# Fitting an antibody Fv to a Streptomyces PqqD family protein

The starting design is an antibody Fv, a paired heavy and light variable domain, and it has no reliably predicted position on its target, a PqqD family protein from Streptomyces. All structures and binding effects here are computed predictions, not experimental findings.

Target sequence: MSSIGWCRHFSDPALEVAVRVRPTPGVVAAAVDADGCLELRADYVAGSGRFRCGPVGTAMWIVLRRHDGDAGIAADTLAKLWNTAPENARADLDIWVEEMRDAGLLCVQPAP

Starting design: VH: EVQLVESGGGLVQPGGSLRLSCAASGFTFNNHPMHWVRQAPGKGLEWVASILPSGGRTSYADSVKGRFTISADTSKNTAYLQMNSLRAEDTAVYYCARRFRGALLYWGQGTLVTVSS VL: DIQMTQSPSSLSASVGDRVTITCRASQSISNYLAWYQQKPGKAPKLLIYSASTLQSGVPSRFSGSRSGTDFTLTISSLQPEDFATYYCQQDLNIPYTFGQGTKVEIK

In silico complex, binder last:
């Protein structure tokens, strides 16, 4: 498995494999604070950069990590937590994931 | 409103150096990767380099590794592309761009670099 | 690197024609595919992201679809302002890679 840019790449292009949404290498999370918010840091944003997730983003991060970046399972879990349709939870998760990818905090990787 | 403005292009001899700037406004510069994409005359688009301004993480295309250096000055909301050891094949319009929700949505106007004797 | 093979390299069409442009990824990129329109002397303009989602302000005659690693941009009824060069781009990971482009010319 090779790494290109900030995210791992598939090394066997003939295979279509499942993908997972995982933290960009070097991103670490602090404990959730009293307000229900998570702080993310990466060694490439040290010195000035931190990213604080609100309560909804914190839930998405935790559930994604719990399910090893499986967005489908994470969306189903979030739907139960929020008492909403799975399609609604998946749409919200997809928007948030793209915001996090824009910020360089998440990337797409192959499933093990 | 997001705006990106490139500058610093011009005519330079092979082996020369040139520094491009991308001035950004309308977003929080620190938390967003900036990208350089070039287009040789009459040719397609080629990604060149990227930087996450906070923390300075960089990546480069193989065609420019060791010759080009991307950097950022967060106090000026500006990304830079230092181009050394320039070659004729580096002749292109250089764009800076910002990814937003699944694509490079924001592009500058481009700045032309001509490498010629 | 993920290679994007775009076809055709050029086509001629009349106003009102249905135009189809294809792009093939050398490996799975899921739905991480964008389409751009570029006119001479201008920066690329985003049309489609996530393979099939229309960017705000883009006319509904543009659509995108995916089948495995094959992606299609369709213009359902070509308009005079649609004569341009079109590029696909994989948005999965850096290095971002682009198709070679498809020039759409007036017949």
């Amino acid at each position: 498995m090779s790494s290109i840019g900030w995210c791992r790449h598939f090394s066997d292009p003939a295979l279509e494999v499942a993908v997972r949404v995982r933290p960009t290498p070097g991103v670490v999370a602090a404990a959730v604070d009293a307000d229900g918010c998570l702080e993310l840091r990466a060694d490439y944003v040290a010195g000035s950069g931190r990213f604080r997730c609100g309560p909804v983003g914190t839930a998405m991060w935790i559930v994604l990590r719990r399910h090893d970046g499986d967005a489908g399972i994470a969306a189903d879990t979030l739907a139960k937590l929020w008492n909403t349709a799975p399609e609604n939870a998946r749409a919200d998760l997809d928007i948030w994931v793209e915001e996090m990818r824009d910020a360089g905090l998440l990337c797409v990787q192959p499933a093990p | 409103e997001v705006q990106l403005v490139e500058s610093g292009g011009g005519l330079v001899q092979p082996g020369g150096s040139l520094r491009l700037s991308c001035a950004a406004s309308g977003f929080t510069f620190n938390n967003h990767p900036m990208h350089w994409v070039r287009q040789a005359p009459g040719k397609g688009l080629e990604w060149v380099a990227s930087i996450l301004p906070s923390g300075g993480r960089t990546s480069y295309a193989d065609s420019v590794k060791g010759r080009f250096t991307i950097s950022a000055d967060t106090s000026k909301n500006t990304a830079y592309l230092q181009m050394n050891s320039l070659r004729a094949e580096d002749t292109a319009v250089y764009y800076c761009a910002r990814r937003f929700r699944g694509a490079l949505l924001y592009w500058g106007q481009g700045t032309l670099v001509t490498v010629s004797s | 690197d993920i290679q994007m093979t775009q076809s055709p390299s050029s086509l001629s069409a009349s106003v009102g024609d249905r135009v189809t442009i294809t792009c093939r990824a050398s490996q799975s990129i899921s739905n991480y595919l964008a389409w751009y329109q570029q006119k001479p002397g201008k920066a690329p303009k985003l049309l489609i992201y996530s393979a099939s989602t229309l960017q705000s302000g883009v006319p509904s005659r543009f659509s995108g679809s995916r089948s495995g690693t094959d992606f299609t941009l369709t213009i359902s009824s070509l308009q005079p302002e649609d004569f341009a060069t079109y590029y696909c781009q994989q948005d999965l990971n850096i290095p971002y890679t682009f198709g070679q482009g498809t020039k759409v010319e007036i017949k």

Residues are numbered sequentially along each chain, not by an antibody scheme. Each mutant is made from, and compared with, the running best, which at first is the starting design.

## The light loops and their heavy-chain neighbours

What is the predicted effect on complex formation of two light-chain substitutions, Y to H at position 32 and D to V at position 91?

Result: Complex formation is predicted to be disfavoured. CDR-L1 gets a smaller ring and CDR-L3 loses a negative charge, but neither design has a settled placement, so contacts cannot explain the drop.

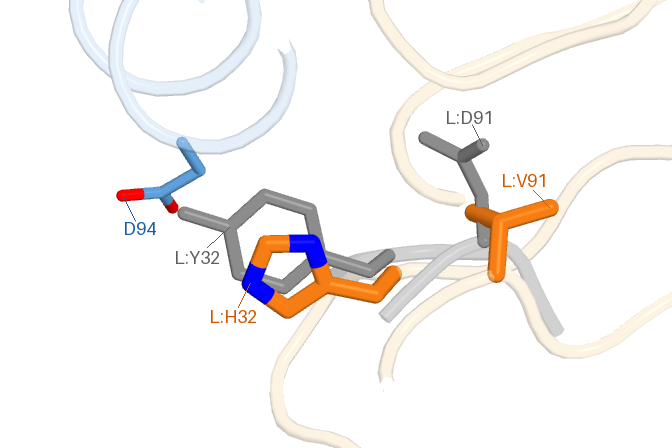
Light Y32H and D91V near target D94, with the old binder laid onto the new pose; in the close-ups, old side chains are gray, new ones orange and target residues blue. In every panel, a dashed line is a polar contact in that particular model; the discussion ignores those that don't recur across predictions.

Is a mutant with light N to L at position 93 and light I to P at position 94 a stronger binder?

Result: No, it is predicted to be weaker. CDR-L3 trades a polar amide for a hydrophobic side chain and gains a backbone-constraining proline. Its place on the target stays uncertain.

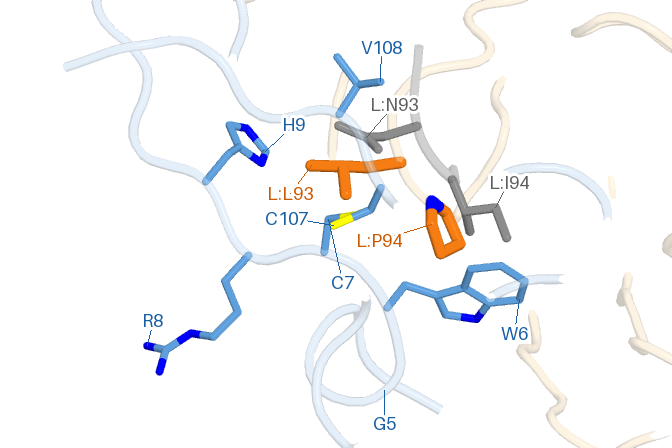
Light N93L and I94P with target G5 to H9, C107 and V108.

Should heavy S to H at position 50, with light Y to H at position 32, be considered a gain-of-binding mutant?

Result: No, it is expected to lose binding. Histidine adds bulk in CDR-H2 and shrinks the CDR-L1 ring, with no dependable contacts to show which matters.

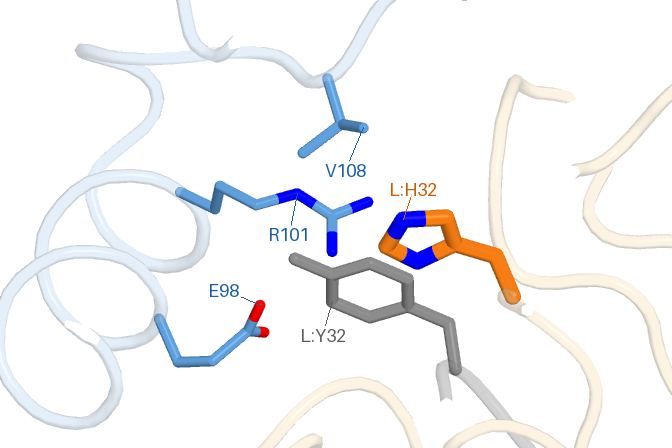
Light Y32H with target E98, R101 and V108.

Would heavy G to M at position 56, heavy F to N at position 100 and light D to Y at position 91 make a stronger or a weaker candidate?

Result: Weaker, by prediction. CDR-H2 loses a flexible glycine, CDR-H3 an aromatic ring and CDR-L3 an acid. The pose remains unresolved, and so does the cause.

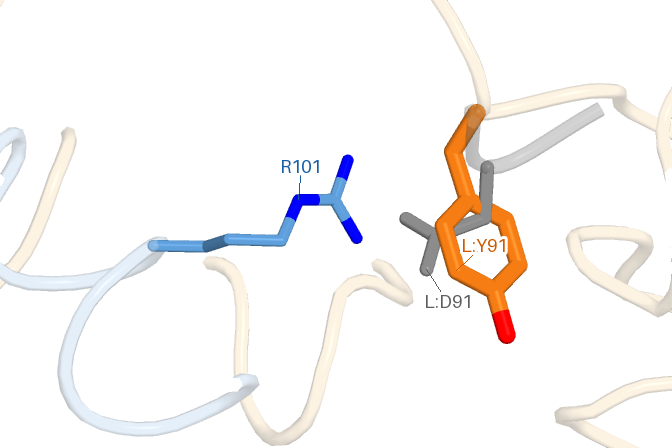
Light D91Y near target R101, with the old binder laid onto the new pose.

Do heavy L to Y at position 52, heavy S to T at position 59 and light I to L at position 94 leave binding unchanged?

Result: Yes, predicted binding is about the same. Two substitutions are conservative, and the third gives CDR-H2 an aromatic ring without settling the Fv onto the target. The starting design remains the running best.

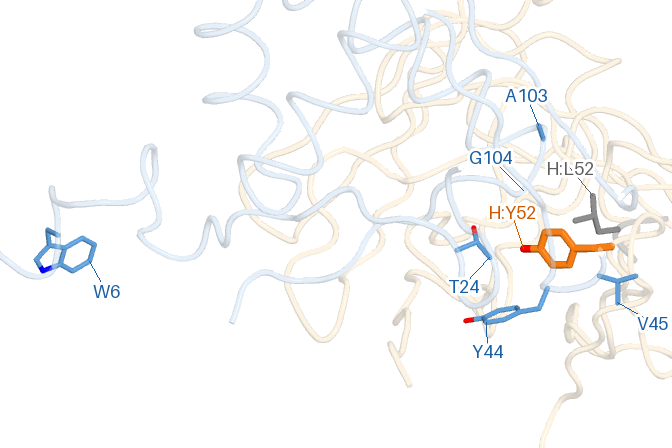
Heavy L52Y with target W6, T24, Y44, V45, A103 and G104.

How does a mutant with light Y to F at position 32 and light N to I at position 93 bind, compared with the running best?

Result: It is modelled to bind more weakly. Both substitutions remove side-chain hydrogen-bonding groups, though no trustworthy pose links that to the loss.

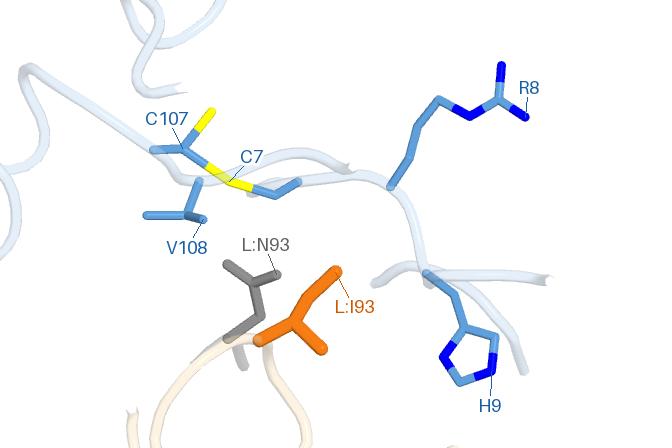
Light N93I with target C7, R8, H9, C107 and V108.

## The heavy loops and light positions 30, 32 and 92

How do three heavy-chain substitutions, N to R at position 31, S to N at position 50 and G to S at position 55, affect complex formation?

Result: The complex is predicted to be less favoured. CDR-H1 gains a positive charge and CDR-H2 gains larger polar groups, but no contacts can be assigned to them.

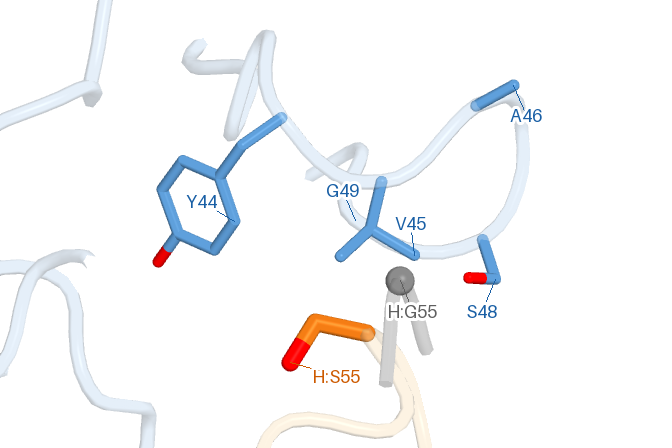
Heavy G55S with target Y44, V45, A46, S48 and G49.

Is a mutant with heavy F to L at position 100 and heavy G to A at position 102 a stronger binder?

Result: No, its computed binding is weaker. CDR-H3 gives up a ring and some backbone freedom, and the placement is still too uncertain to say why that hurts.

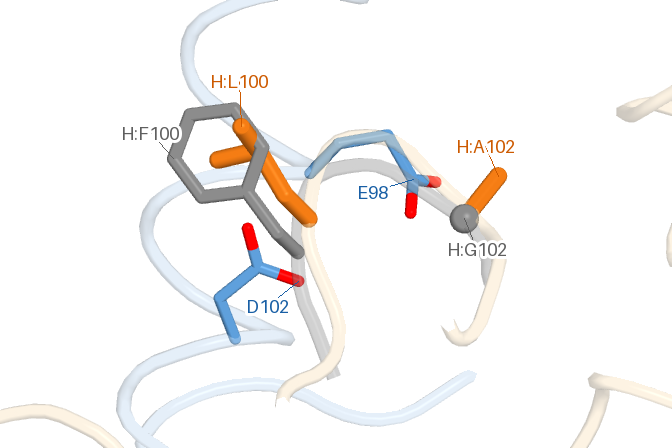
Heavy F100L and G102A with target E98 and D102.

Does heavy S to H at position 59, with light L to F at position 92, count as a gain of binding?

Result: No, a loss is predicted. Larger rings in CDR-H2 and CDR-L3 bring no defined interface, and the running best is unchanged.

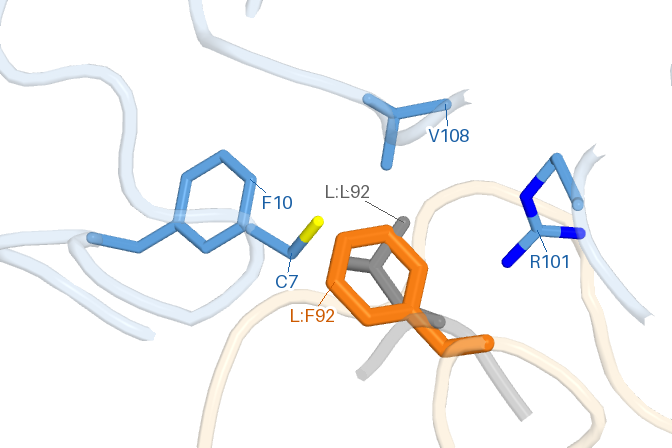
Light L92F with target C7, F10, R101 and V108.

Would heavy L to V at position 52, heavy S to A at position 54 and light S to Y at position 30 make a stronger or a weaker candidate?

Result: Stronger, the prediction suggests, and this mutant becomes the running best. The Fv now takes a definite position. Light Y30 in CDR-L1 rests against the target's strand residues V19 and V108, a hydrophobic surface that a ring can cover far better than serine. Heavy V52 in CDR-H2 meets target W6 and A103, while heavy A54 has no consistent partner. New packing from both chains may anchor the pose, but no substitution is tested alone.

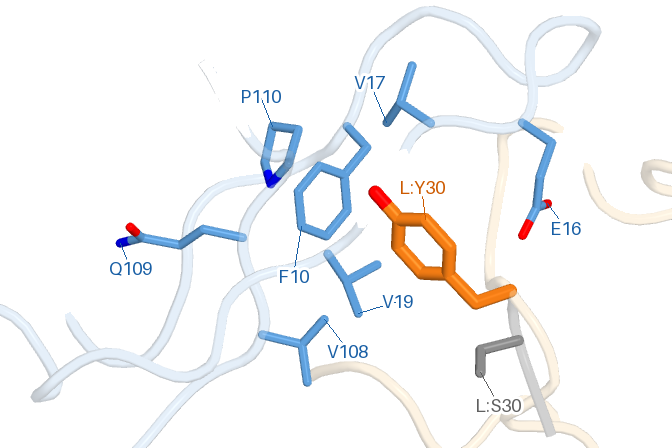
Light S30Y with target F10, E16, V17, V19 and V108 to P110.

Is binding unchanged by light Y to L at position 32 and light L to S at position 92?

Result: No, predicted binding falls sharply and the defined pose is lost. In the running best, light Y32 lies against target R101 and V108. Light L92 also touches target V108, and its backbone hydrogen-bonds to target R101. Serine could keep that backbone bond, so the likelier cost is lost packing from the leucine, the ring or both.

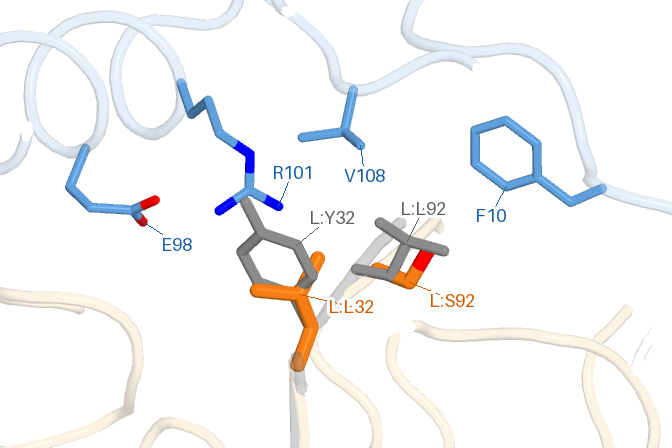
Light Y32L and L92S laid onto the earlier design's pose, with target F10, E98, R101 and V108.

How does a mutant with heavy P to R at position 33 and heavy G to I at position 55 compare with the running best?

Result: It is predicted to bind far more tightly and becomes the running best. Heavy P33 in CDR-H1 simply rests on the target's helical D102 and A103. Arginine instead makes a backbone-to-backbone hydrogen bond with target D102, and both touches target G104 and bonds to its backbone. Unlike proline, it has a backbone NH and a side chain able to donate hydrogen bonds.

Heavy G55 only grazes target S48 and G49, whereas isoleucine lies against target R41, A42 and R50 and bonds through its backbone to target S48. Its bulk plausibly fills space that glycine leaves empty. The pose also shifts: heavy V52 moves from target W6 and A103 to G104, heavy A54 reaches target F51, and heavy R57 swaps target W6 for T24. The gain belongs to the pair.

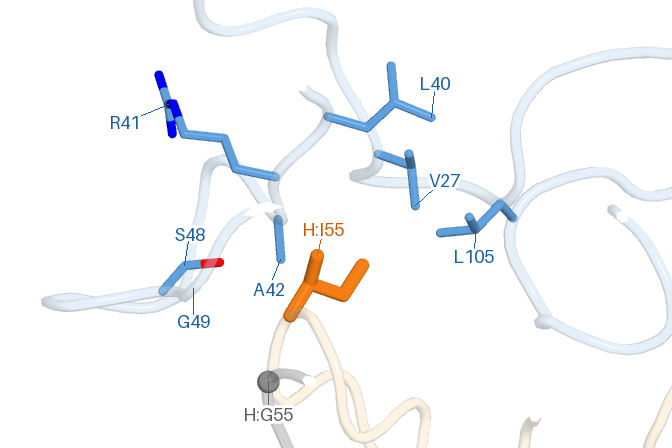
Heavy G55I with target V27, L40, R41, A42, S48, G49 and L105.

## CDR-H3 and the target helix

What do heavy R to D at position 99 and light Y to D at position 32 do to complex formation?

Result: It is predicted to be strongly disfavoured, with no stable placement left. Heavy R99 in CDR-H3 forms salt bridges with target E98 and D102, despite lying against the like-charged target R101. Aspartate would face those acids with a negative charge of its own. The second substitution strips the light Y32 ring from target R101 and V108, so either could be responsible.

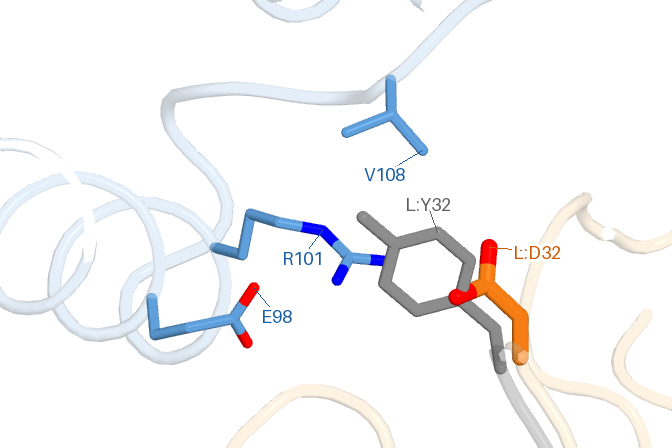
Light Y32D laid onto the earlier design's pose, with target E98, R101 and V108.

Is a mutant with heavy T to G at position 58 and heavy R to Y at position 99 a stronger binder?

Result: No, it is predicted to be much weaker, and the pose becomes uncertain. Heavy T58 only brushes target Y44, while tyrosine at heavy 99 cannot form the salt bridges to target E98 and D102. The lost charge is the likelier cause, although glycine may also loosen CDR-H2.

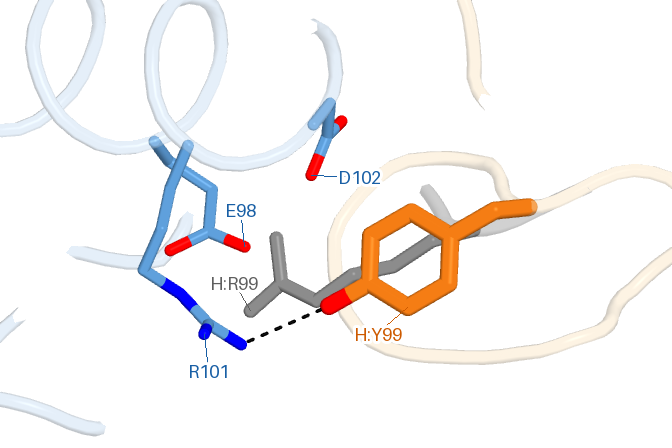
Heavy R99Y with target E98, R101 and D102.

Should heavy R to G at position 99, light Y to S at position 30 and light N to P at position 93 be considered a gain-of-binding combination?

Result: No, a large loss is computed, and the Fv has no clear position. Each replaced residue has a job in the running best. Heavy R99 pairs with the helix acids, light Y30 covers target E16 and V19 and bonds to the backbone of target V17, and light N93 bonds to the backbone of target V108. None of the replacements has the same charge or reach, and their costs cannot be separated.

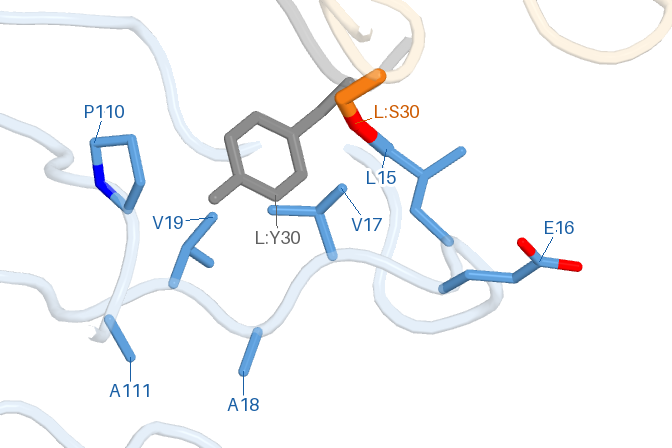
Light Y30S with target L15 to V19, P110 and A111.

## CDR-H1, CDR-H2 and the target loops

Would heavy R to P at position 33, heavy V to L at position 52 and light Y to S at position 30 make a stronger or a weaker candidate?

Result: Far weaker, in the model, and without a dependable pose. All three restore starting residues. They give up heavy R33's bonds to target D102 and G104, heavy V52's contact with target G104, and light Y30's hold on target E16, V17 and V19. Heavy A54 and I55 remain, so they appear unable to secure the interface without that support.

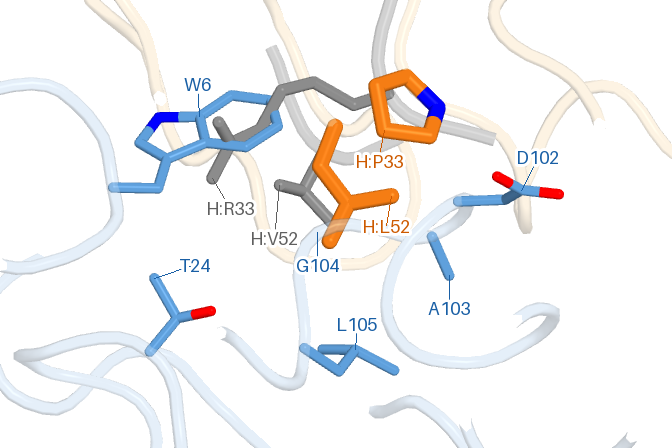
Heavy R33P and V52L with target W6, T24 and D102 to L105.

Do three heavy-chain substitutions, H to R at position 32, I to V at position 55 and F to Y at position 100, leave binding unchanged?

Result: No, expected binding drops steeply, and the pose shifts. Heavy V55 only skims target A42 and G49, losing isoleucine's close fit against target R41, A42 and R50 and the bond to target S48. Heavy R32 is as marginal as the histidine, and heavy Y100 loses phenylalanine's faint contact with target D102.

Heavy R33 also lets go of target G104, as does heavy V52. New contacts, including hydrogen bonds from heavy R57 to target Y44 and heavy R99 to the backbone of target E98, do not compensate. The shorter side chain at heavy 55 is a plausible cause, but is not isolated.

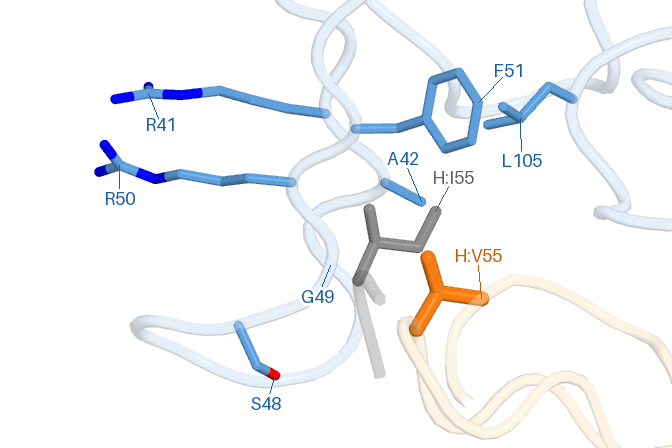
Heavy I55V with target R41, A42, S48 to F51 and L105.

How does a mutant with heavy V to F at position 52 and heavy R to Q at position 57 bind, compared with the running best?

Result: It is predicted to bind more tightly and becomes the running best. Where heavy V52 touches target G104, phenylalanine lies against target F51 and A103, hydrophobic partners suited to a ring. Heavy R57 contacts target T24 and Y44 and bonds to the backbone of target P25; the shorter, neutral glutamine settles on target Y44 and V45.

As the pose shifts, heavy R33 gives up target G104 and its backbone-to-backbone bond, and its side chain bonds to the backbones of target D102 and A103. Better CDR-H2 packing may explain the gain. Aromaticity alone seems insufficient, since the earlier mutant with tyrosine at heavy 52 brings no predicted improvement to the starting design.

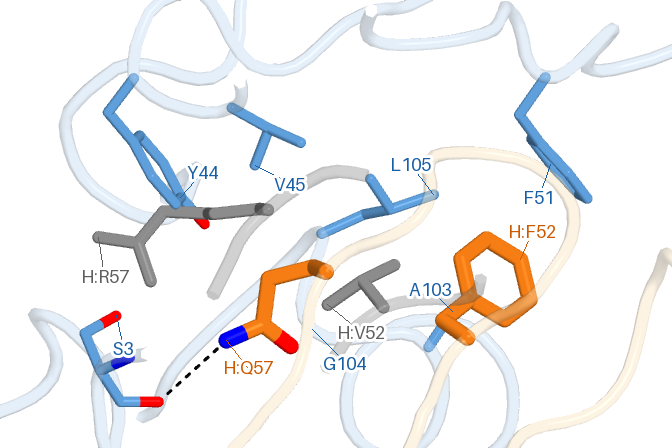
Heavy V52F and R57Q with target S3, Y44, V45, F51 and A103 to L105.

## What this target wants from a binder

This last mutant is the overall best, carrying heavy R33, F52, A54, I55 and Q57 and light Y30. Its predicted binding is far better than the starting design's, though the modelled interface is only moderately certain.

Final design: VH: EVQLVESGGGLVQPGGSLRLSCAASGFTFNNHRMHWVRQAPGKGLEWVASIFPAIGQTSYADSVKGRFTISADTSKNTAYLQMNSLRAEDTAVYYCARRFRGALLYWGQGTLVTVSS VL: DIQMTQSPSSLSASVGDRVTITCRASQSIYNYLAWYQQKPGKAPKLLIYSASTLQSGVPSRFSGSRSGTDFTLTISSLQPEDFATYYCQQDLNIPYTFGQGTKVEIK

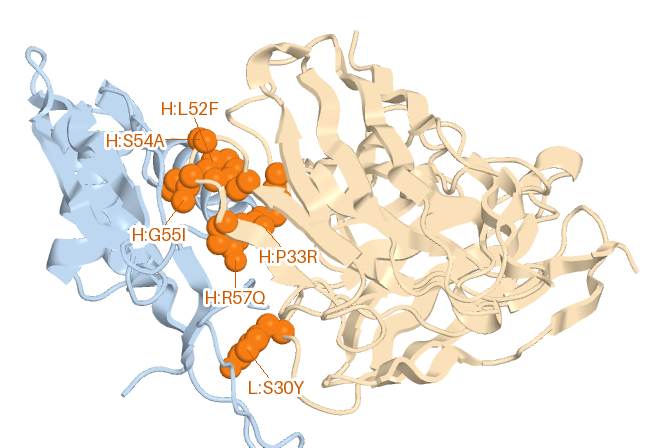
The whole final complex, with the target pale blue, the binder pale orange and side chains that differ from the start as orange spheres.

At the target helix, the predictions favour complementary charges and hydrogen-bond donors. Heavy R99 pairs with target E98 and D102, heavy H35 bonds to target D102, and heavy R33 reaches the helix backbone. Light D91 forms a salt bridge with target R101, despite sitting near target E98.

At the target's loops, they favour substantial hydrophobic side chains in CDR-H2. Heavy F52 meets target F51 and A103, and heavy I55 meets target R41, V45 and L105, with neutral heavy Q57 alongside on target Y44 and V45.

On the light side, they favour tyrosine at 30, against target H9, E16 and V19, tyrosine at 32, against target R101 and V108, and leucine at 92, against target H9 and V108. Light S28 and framework residue light R66 add polar contacts with target E16.

The predictions weigh against removing the positive charge at heavy 99 or the acid at light 91, restoring proline at heavy 33, and shrinking heavy 55 or light 30, 32 or 92. Every mutant combines substitutions, so these preferences are inferred from groups of changes and their modelled contacts.